Fitting a nanobody to a phage replisome organizer protein

How does a binder grip a largely helical surface where greasy side chains lie beside polar groups and charges of both signs? It must cover the hydrocarbon without stranding a charge or an exposed backbone group. That is the problem posed by the phage replisome organizer protein from Lactococcus lactis subsp. cremoris.

The target sequence: MEKEKKTETEELFSNYFSIFTNLSKKNLSRRAMALQVFITLSYEQKERSVIGANNYVEYYKSKNPGDNEAKFSINAYEFLSNMMFEEYQQKVKVKKETLGGLI

The starting nanobody: QVQLVESGGGSVQAGGSLRLSCAASGYTVELGVSAWFRQAPGKGDERVAVISSLFNITNYADSVKGRFTISQDNAKNTVYLQMNSLKPEDTALYYCASFQVSFSGGLTRNWGQGTQVTVSS

Predicted starting complex, target first:
């Protein structure tokens, strides 16, 4: 393993950050702060952050269909610094179980 | 030019302690992310500790939690690794690293040459 081979960290961060910038342009101003926190994560946590980000965005959109700019969404820096990705390791299946019982 | 110079390595009996220092120049320790890595004979590199003073974050590999402490002295621009309760499996070349994030979004890494730690049983 070479000391200068860090493409895995940058690749994972690019995936992570793009999920948030695709959700909301407000995240563009937080890139450097988010990256600095991202570097401190273990490899497992970095992988989990990408999974968590995807599931969070899916959840946010399902809960906030009228918020096209995702104004109330958690930003990419806070999502990392507060370890919030750990709460989103599984897909939310709310509409399937909730709606099937209410009609 | 970033330079990272480690010191404080040596030989010690199991159960002993050592304190490693990483003196930095061309890099402001307070504003960046610093880490200690180790490479044991015949093994790959392991990040043992990482610190960001700016974000008040420290993190440790499971193999060293509770025994090693990373810290820094911003006035001396120096990063430390206090190693307690040393085991033979801690024998390795220890080197420090800096991670700098530019406003353009680039990540720059710098590495020290390392200091040898040898723990005998």
């Amino acid at each position: 393993m070479e000391k200068e081979k860090k493409t895995e960290t940058e690749e994972l961060f690019s995936n992570y950050f793009s999920i948030f910038t695709n959700l909301s342009k407000k995240n563009l101003s937080r890139r450097a702060m988010a990256l600095q926190v991202f570097i401190t994560l273990s490899y497992e946590q970095k992988e989990r952050s990408v999974i968590g980000a995807n599931n969070y965005v899916e959840y946010y959109k399902s809960k906030n269909p009228g918020d096209n700019e995702a104004k109330f969404s958690i930003n990419a820096y806070e999502f990392l610094s507060n370890m919030m990705f750990e709460e989103y390791q599984q897909k939310v299946k709310v509409k399937k179980e909730t709606l099937g019982g209410l009609i | 030019q970033v330079q990272l110079v480690e010191s404080g390595g040596g030989s010690v009996q199991a159960g002993g302690s050592l304190r490693l220092s990483c003196a930095a120049s061309g890099y402001t320790v307070e504003l960046g992310v610093s880490a200690w890595f180790r490479q044991a004979p015949g093994k790959g590199d392991e990040r043992v500790a990482v610190i960001s003073s700016l974000f008040n974050i420290t993190n440790y590999a499971d193999s060293v939690k509770g025994r090693f402490t990373i810290s820094q002295d911003n006035a001396k621009n120096t990063v430390y690794l206090q190693m307690n309760s040393l085991k033979p499996e801690d024998t390795a070349l220890y080197y420090c690293a800096s991670f700098q994030v530019s406003f353009s979004g680039g990540l720059t890494r710098n590495w020290g040459q390392g200091t040898q730690v040898t723990v005998s049983s």

All structures and binding effects here are computed predictions, not laboratory observations. Numbering runs sequentially along each chain, without an antibody scheme. Mutations always belong to the binder, and each variant is compared with the parent sequence, the best design so far.

What happens with S52->R + I57->T in CDR2 and G105->H + L107->F in CDR3? Predicted binding falls sharply, and no reliable complex emerges. In the parent, I57 rests against target V37 and T40, L107 covers target I39, and the backbone of G105 hydrogen-bonds to target R31. Lost hydrophobic contact or added bulk could be responsible, but the mutations cannot be separated.

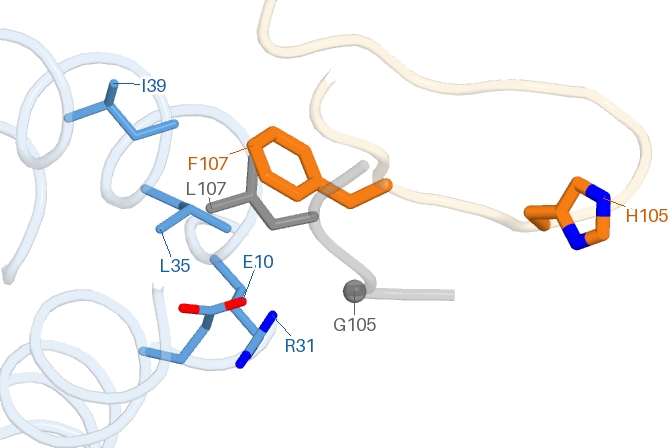
L107->F and G105->H overlaid on the parent's pose near target E10, R31, L35 and I39, with old side chains gray, new ones orange and target residues blue. Only one of the repeated predictions is pictured each time, with dashes for its possible hydrogen bonds; some don't hold up in repeat predictions, and the text doesn't count them.

What about N56->G in CDR2 + G105->A in CDR3? Predicted binding improves. Position 56 makes no lasting contact in either form, while A105 trades the backbone hydrogen bond for packing against target R31. The methyl group may suit arginine's hydrocarbon stem, or the new glycine may relax CDR2. Both mutations enter the parent sequence.

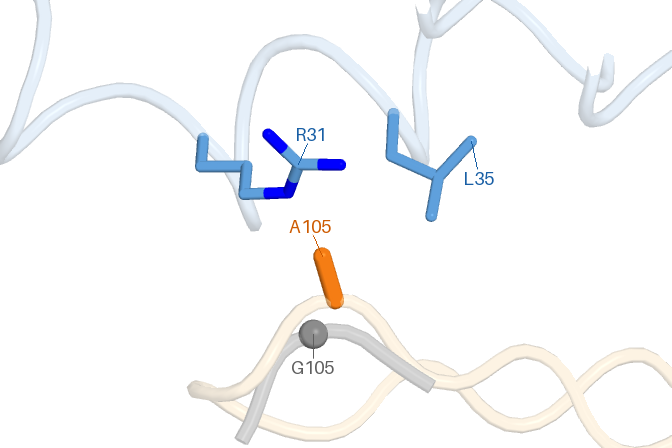
G105->A beside target R31 and L35.

How does G32->A in CDR1 + F55->L in CDR2 fare? Predicted binding is essentially unchanged, so the parent stays. Binder position 32 remains out of steady contact. Leucine keeps phenylalanine's contacts with target Q36 and V37 but gives up M33 and Y77, while A105 gains target A32. The aromatic ring appears dispensable.

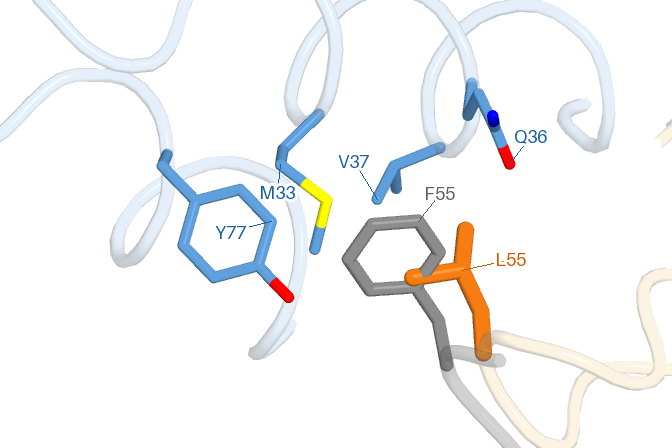
F55->L with target M33, Q36, V37 and Y77.

Now what of I57->T + N59->K in CDR2 and L107->G + R109->T in CDR3? Predicted binding is greatly reduced, with no dependable pose. The parent's N59 hydrogen-bonds to target Q45 and the T40 backbone, and R109 forms a salt bridge with target E10. Replacing both while shrinking two hydrophobic side chains probably removes too much support.

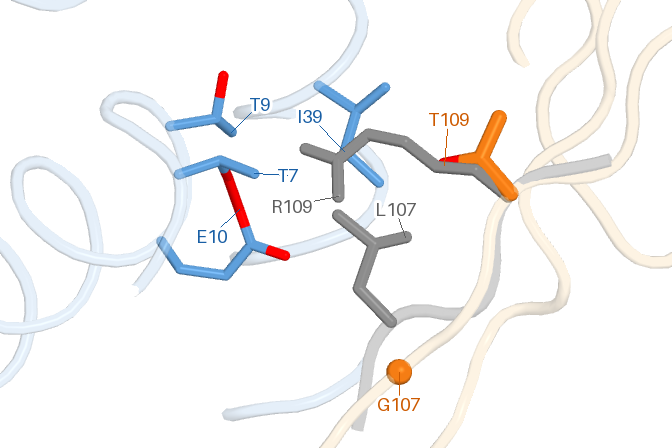
R109->T and L107->G overlaid on the parent's pose near target E10 and I39.

Where does L31->W in CDR1 + N59->F in CDR2 lead? To reduced predicted binding. Tryptophan only brushes target Q36, as leucine did. F59 leans on target S42 but cannot make asparagine's hydrogen bonds, the likelier source of the loss.

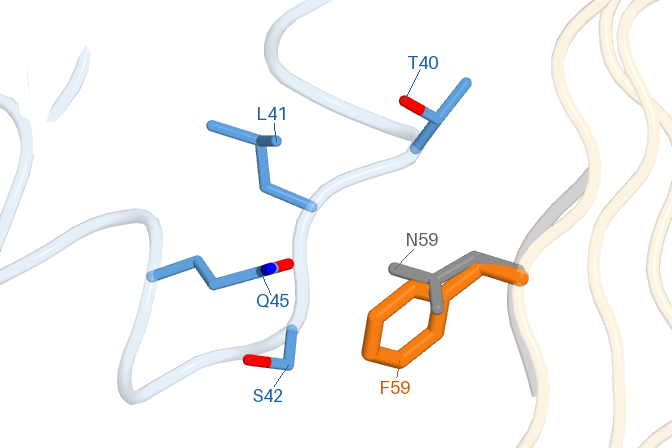
N59->F among target T40, L41, S42 and Q45.

And S52->A + I57->Y + N59->D in CDR2, with F103->L in CDR3? Predicted binding drops steeply, and the pose is uncertain. S52 and F103 had only marginal contacts. Tyrosine may crowd target V37 and T40, and aspartate lacks asparagine's hydrogen-bond donor, though neither is tested alone.

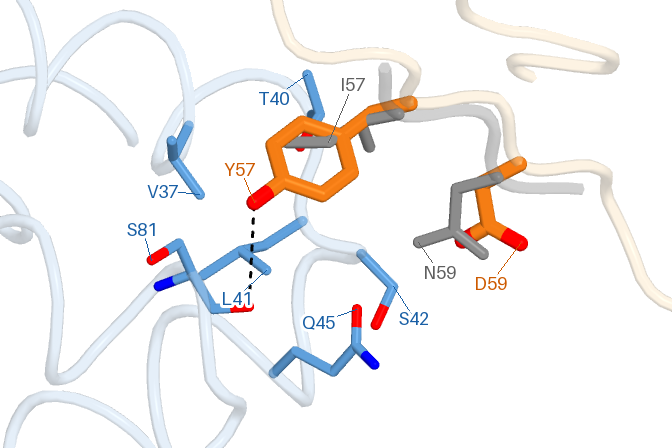
I57->Y and N59->D near target V37, T40 and Q45.

What does A105->W + L107->Y do in CDR3? It greatly reduces predicted binding. W105 makes a backbone hydrogen bond to target R31. Y107 keeps leucine's contacts with target E10 and I39, adds T9 and L35, and hydrogen-bonds to T7. Yet the bond from N59 to target Q45 and the R109 salt bridge disappear, suggesting that the bulk displaces more valuable interactions.

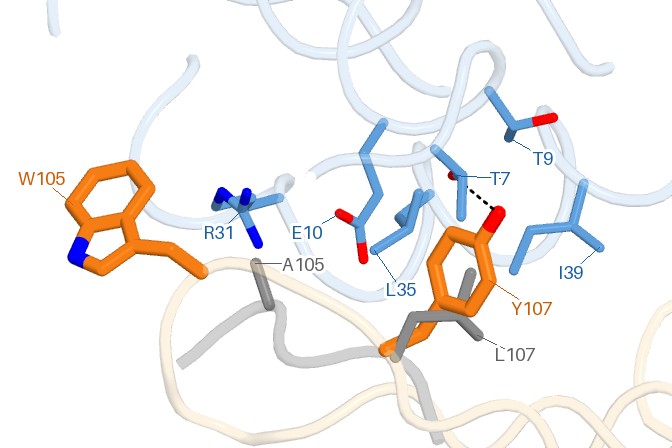
L107->Y and A105->W with target T7, E10, R31 and I39.

How about S102->M + L107->K, also in CDR3? Predicted binding is far weaker, without a credible complex. S102 merely grazed target A32. Lysine might seem a partner for target E10, but it would also put a charge where leucine covers I39, a plausible cost.

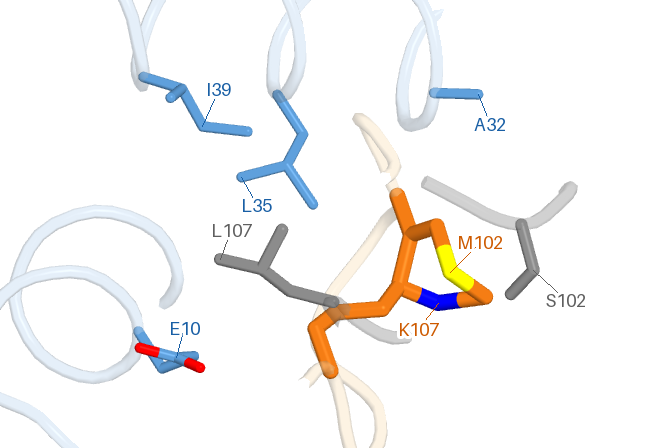
L107->K and S102->M overlaid on the parent's pose near target E10, A32 and I39.

What follows from S52->F + F55->L in CDR2? A large reduction in predicted binding, and no settled pose. Since F55->L was tolerated earlier, suspicion falls on position 52, where a rigid ring may not fit the space serine leaves beside target T40.

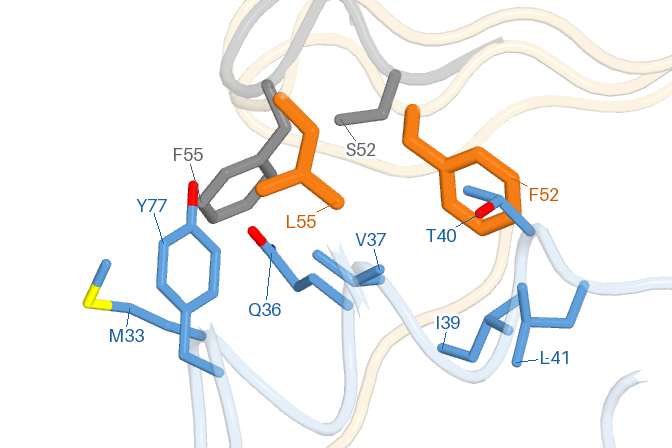
F55->L and S52->F overlaid on the parent's pose near target Q36, V37, T40 and Y77.

What if CDR3 takes V101->W + R109->H? Predicted binding is much reduced, and no placement is trustworthy. V101 nestles against target A32, L35 and Q36, where tryptophan may be too large. Histidine, shorter than arginine and mostly neutral, is unlikely to preserve the salt bridge to target E10.

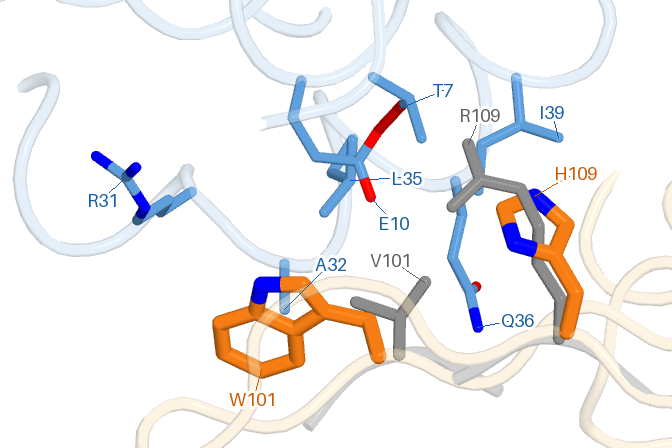
V101->W and R109->H overlaid on the parent's pose near target E10, A32, L35 and Q36.

What comes of F55->I in CDR2 + F99->G in CDR3? Again predicted binding falls heavily, leaving the pose unresolved. Glycine removes the ring that covers target I39 and may loosen the loop. Branched isoleucine could also fit poorly against target Q36 and V37.

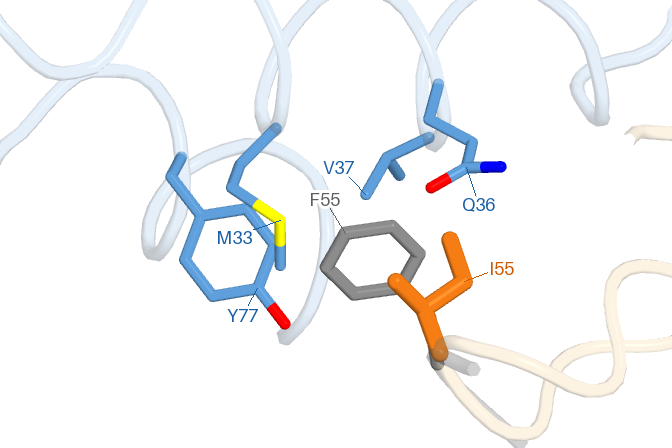
F55->I beside target M33, Q36, V37 and Y77.

And L54->F in CDR2 + L107->S in CDR3? Predicted binding is greatly reduced, with no convincing complex. L54 hardly reached target Q36, so the simpler explanation is that small, polar serine leaves target I39 exposed.

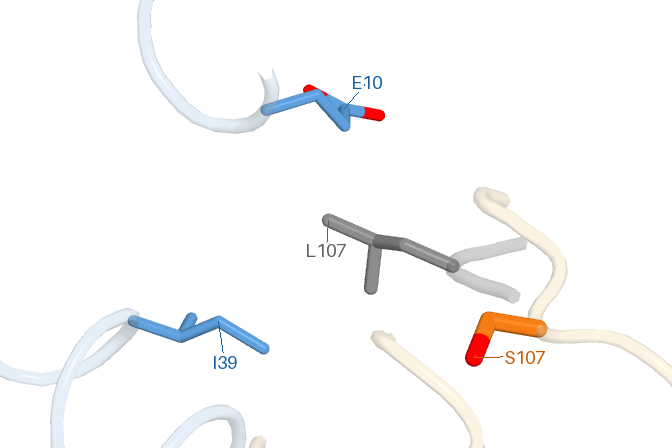
L107->S overlaid on the parent's pose near target E10 and I39.

How do the three loops respond to L31->D + S52->L + S104->E + L107->I? Predicted binding declines sharply, without a reliable pose. The first three positions only skimmed target Q36, T40 and R31, respectively, and isoleucine preserves the hydrophobic character at 107. The old contacts do not explain this result.

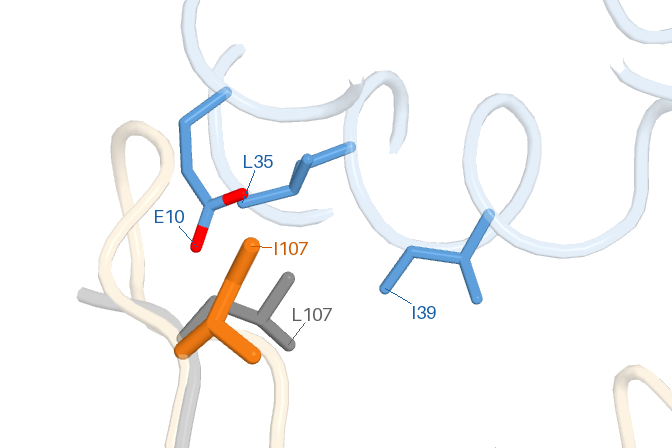
L107->I overlaid on the parent's pose near target E10, L35 and I39.

What about G32->Q + V33->I in CDR1 and L107->Y + R109->Y in CDR3? Predicted binding is reduced. Binder Q32 finds no steady partner, while I33 adds target T40 to valine's Q36 and I39. Y107 keeps target I39 but leaves E10 for K6 and T9, and A105 loses target R31. Y109 lies against target K6 with no salt bridge to E10, a loss the new packing may not repay.

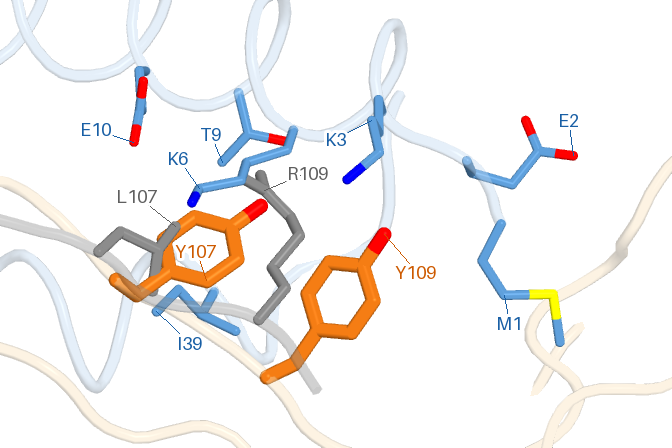
L107->Y and R109->Y with target K6, T9, E10 and I39.

What is the effect of F103->D + L107->I in CDR3? Predicted binding is improved. Where phenylalanine scarcely met target A32, aspartate hydrogen-bonds to its backbone, presumably accepting from an exposed NH. I107 retains target E10 and I39 and adds L35, although A105 loses target R31. Either mutation could drive the gain, and both are carried forward.

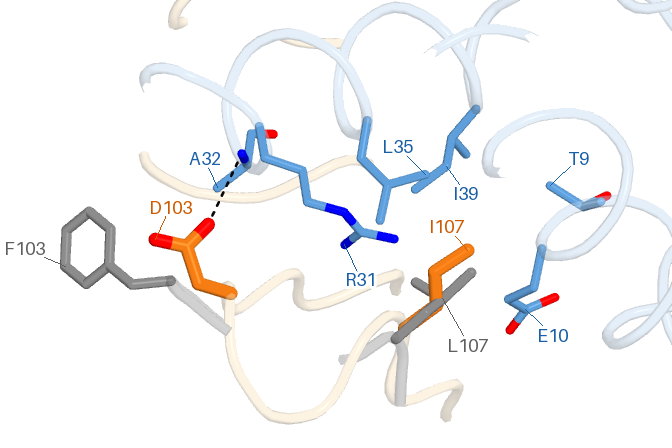
L107->I and F103->D with target E10, A32, L35 and I39.

How does S52->L + L54->K + F55->L in CDR2, with F99->Y in CDR3, compare? It improves predicted binding. L52 turns serine's glancing contacts into packing against target Q36, V37 and T40. L55 keeps only target Y77, and K54 has no lasting partner. Y99 still covers target I39 and now hydrogen-bonds to E4, which also gains a salt bridge from binder R109.

All four mutations join the parent sequence, with credit unassigned. S52->L and L107->I both appeared in an earlier variant that fared badly, so a combination's failure need not condemn each member.

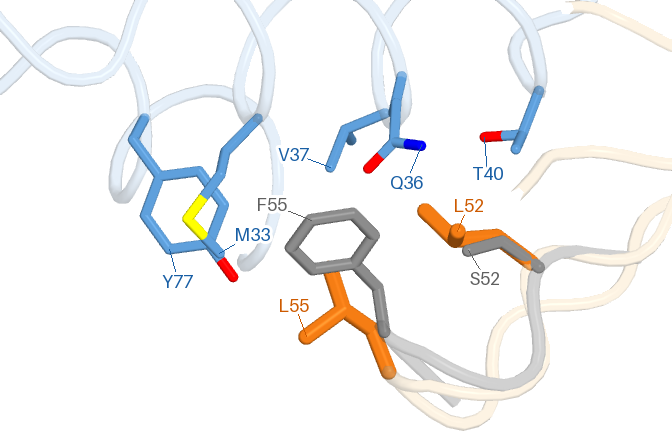
F55->L and S52->L with target Q36, V37, T40 and Y77.

What does L31->D + G32->A do in CDR1? Predicted binding stays about level, and the parent is retained. Binder position 31 hydrogen-bonds to target Q36 through its backbone, which either side chain allows, and position 32 only grazes Q36 before and after.

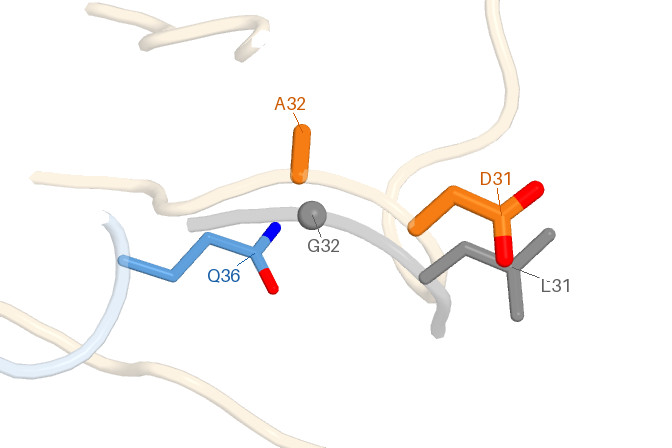
L31->D and G32->A beside target Q36.

The best design therefore carries S52->L + L54->K + F55->L + N56->G + F99->Y + F103->D + G105->A + L107->I. Its predicted binding is far better than at the start, and its interface is modelled with confidence.

Its sequence: QVQLVESGGGSVQAGGSLRLSCAASGYTVELGVSAWFRQAPGKGDERVAVILSKLGITNYADSVKGRFTISQDNAKNTVYLQMNSLKPEDTALYYCASYQVSDSAGITRNWGQGTQVTVSS

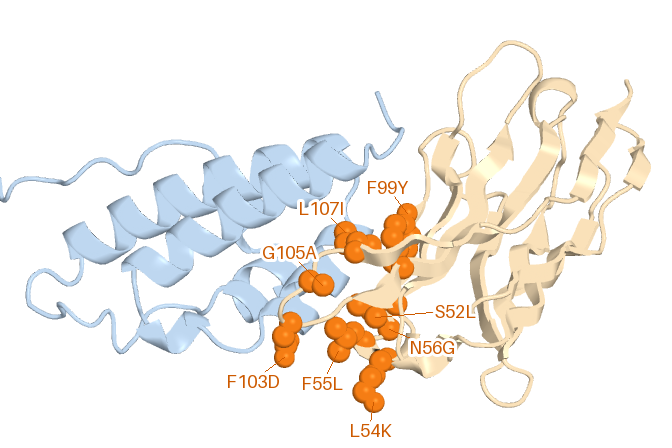
The final complex, with the target pale blue, the binder pale orange and the changed side chains as orange spheres.

So what does this target want? The predictions favor moderately sized hydrophobic side chains along the target helix from A32 to T40, supplied by binder V33, V50, L52, I57, V101 and I107, with L55 reaching target Y77. Around them, they favor matched polar partners: Y99 covering target I39 and bonding to E4, D103 at the target A32 backbone, N59 at target T40 and Q45, and R109 pairing with target E4 and E10. Framework R47, never varied, bonds to target E4 and the backbone from I39 to L41.

Though drawn from combined mutations, the predictions argue against replacing N59, R109 or I57, stripping the ring from 99, putting large rings at 52, 101 or 105, and making 107 aromatic, charged or very small.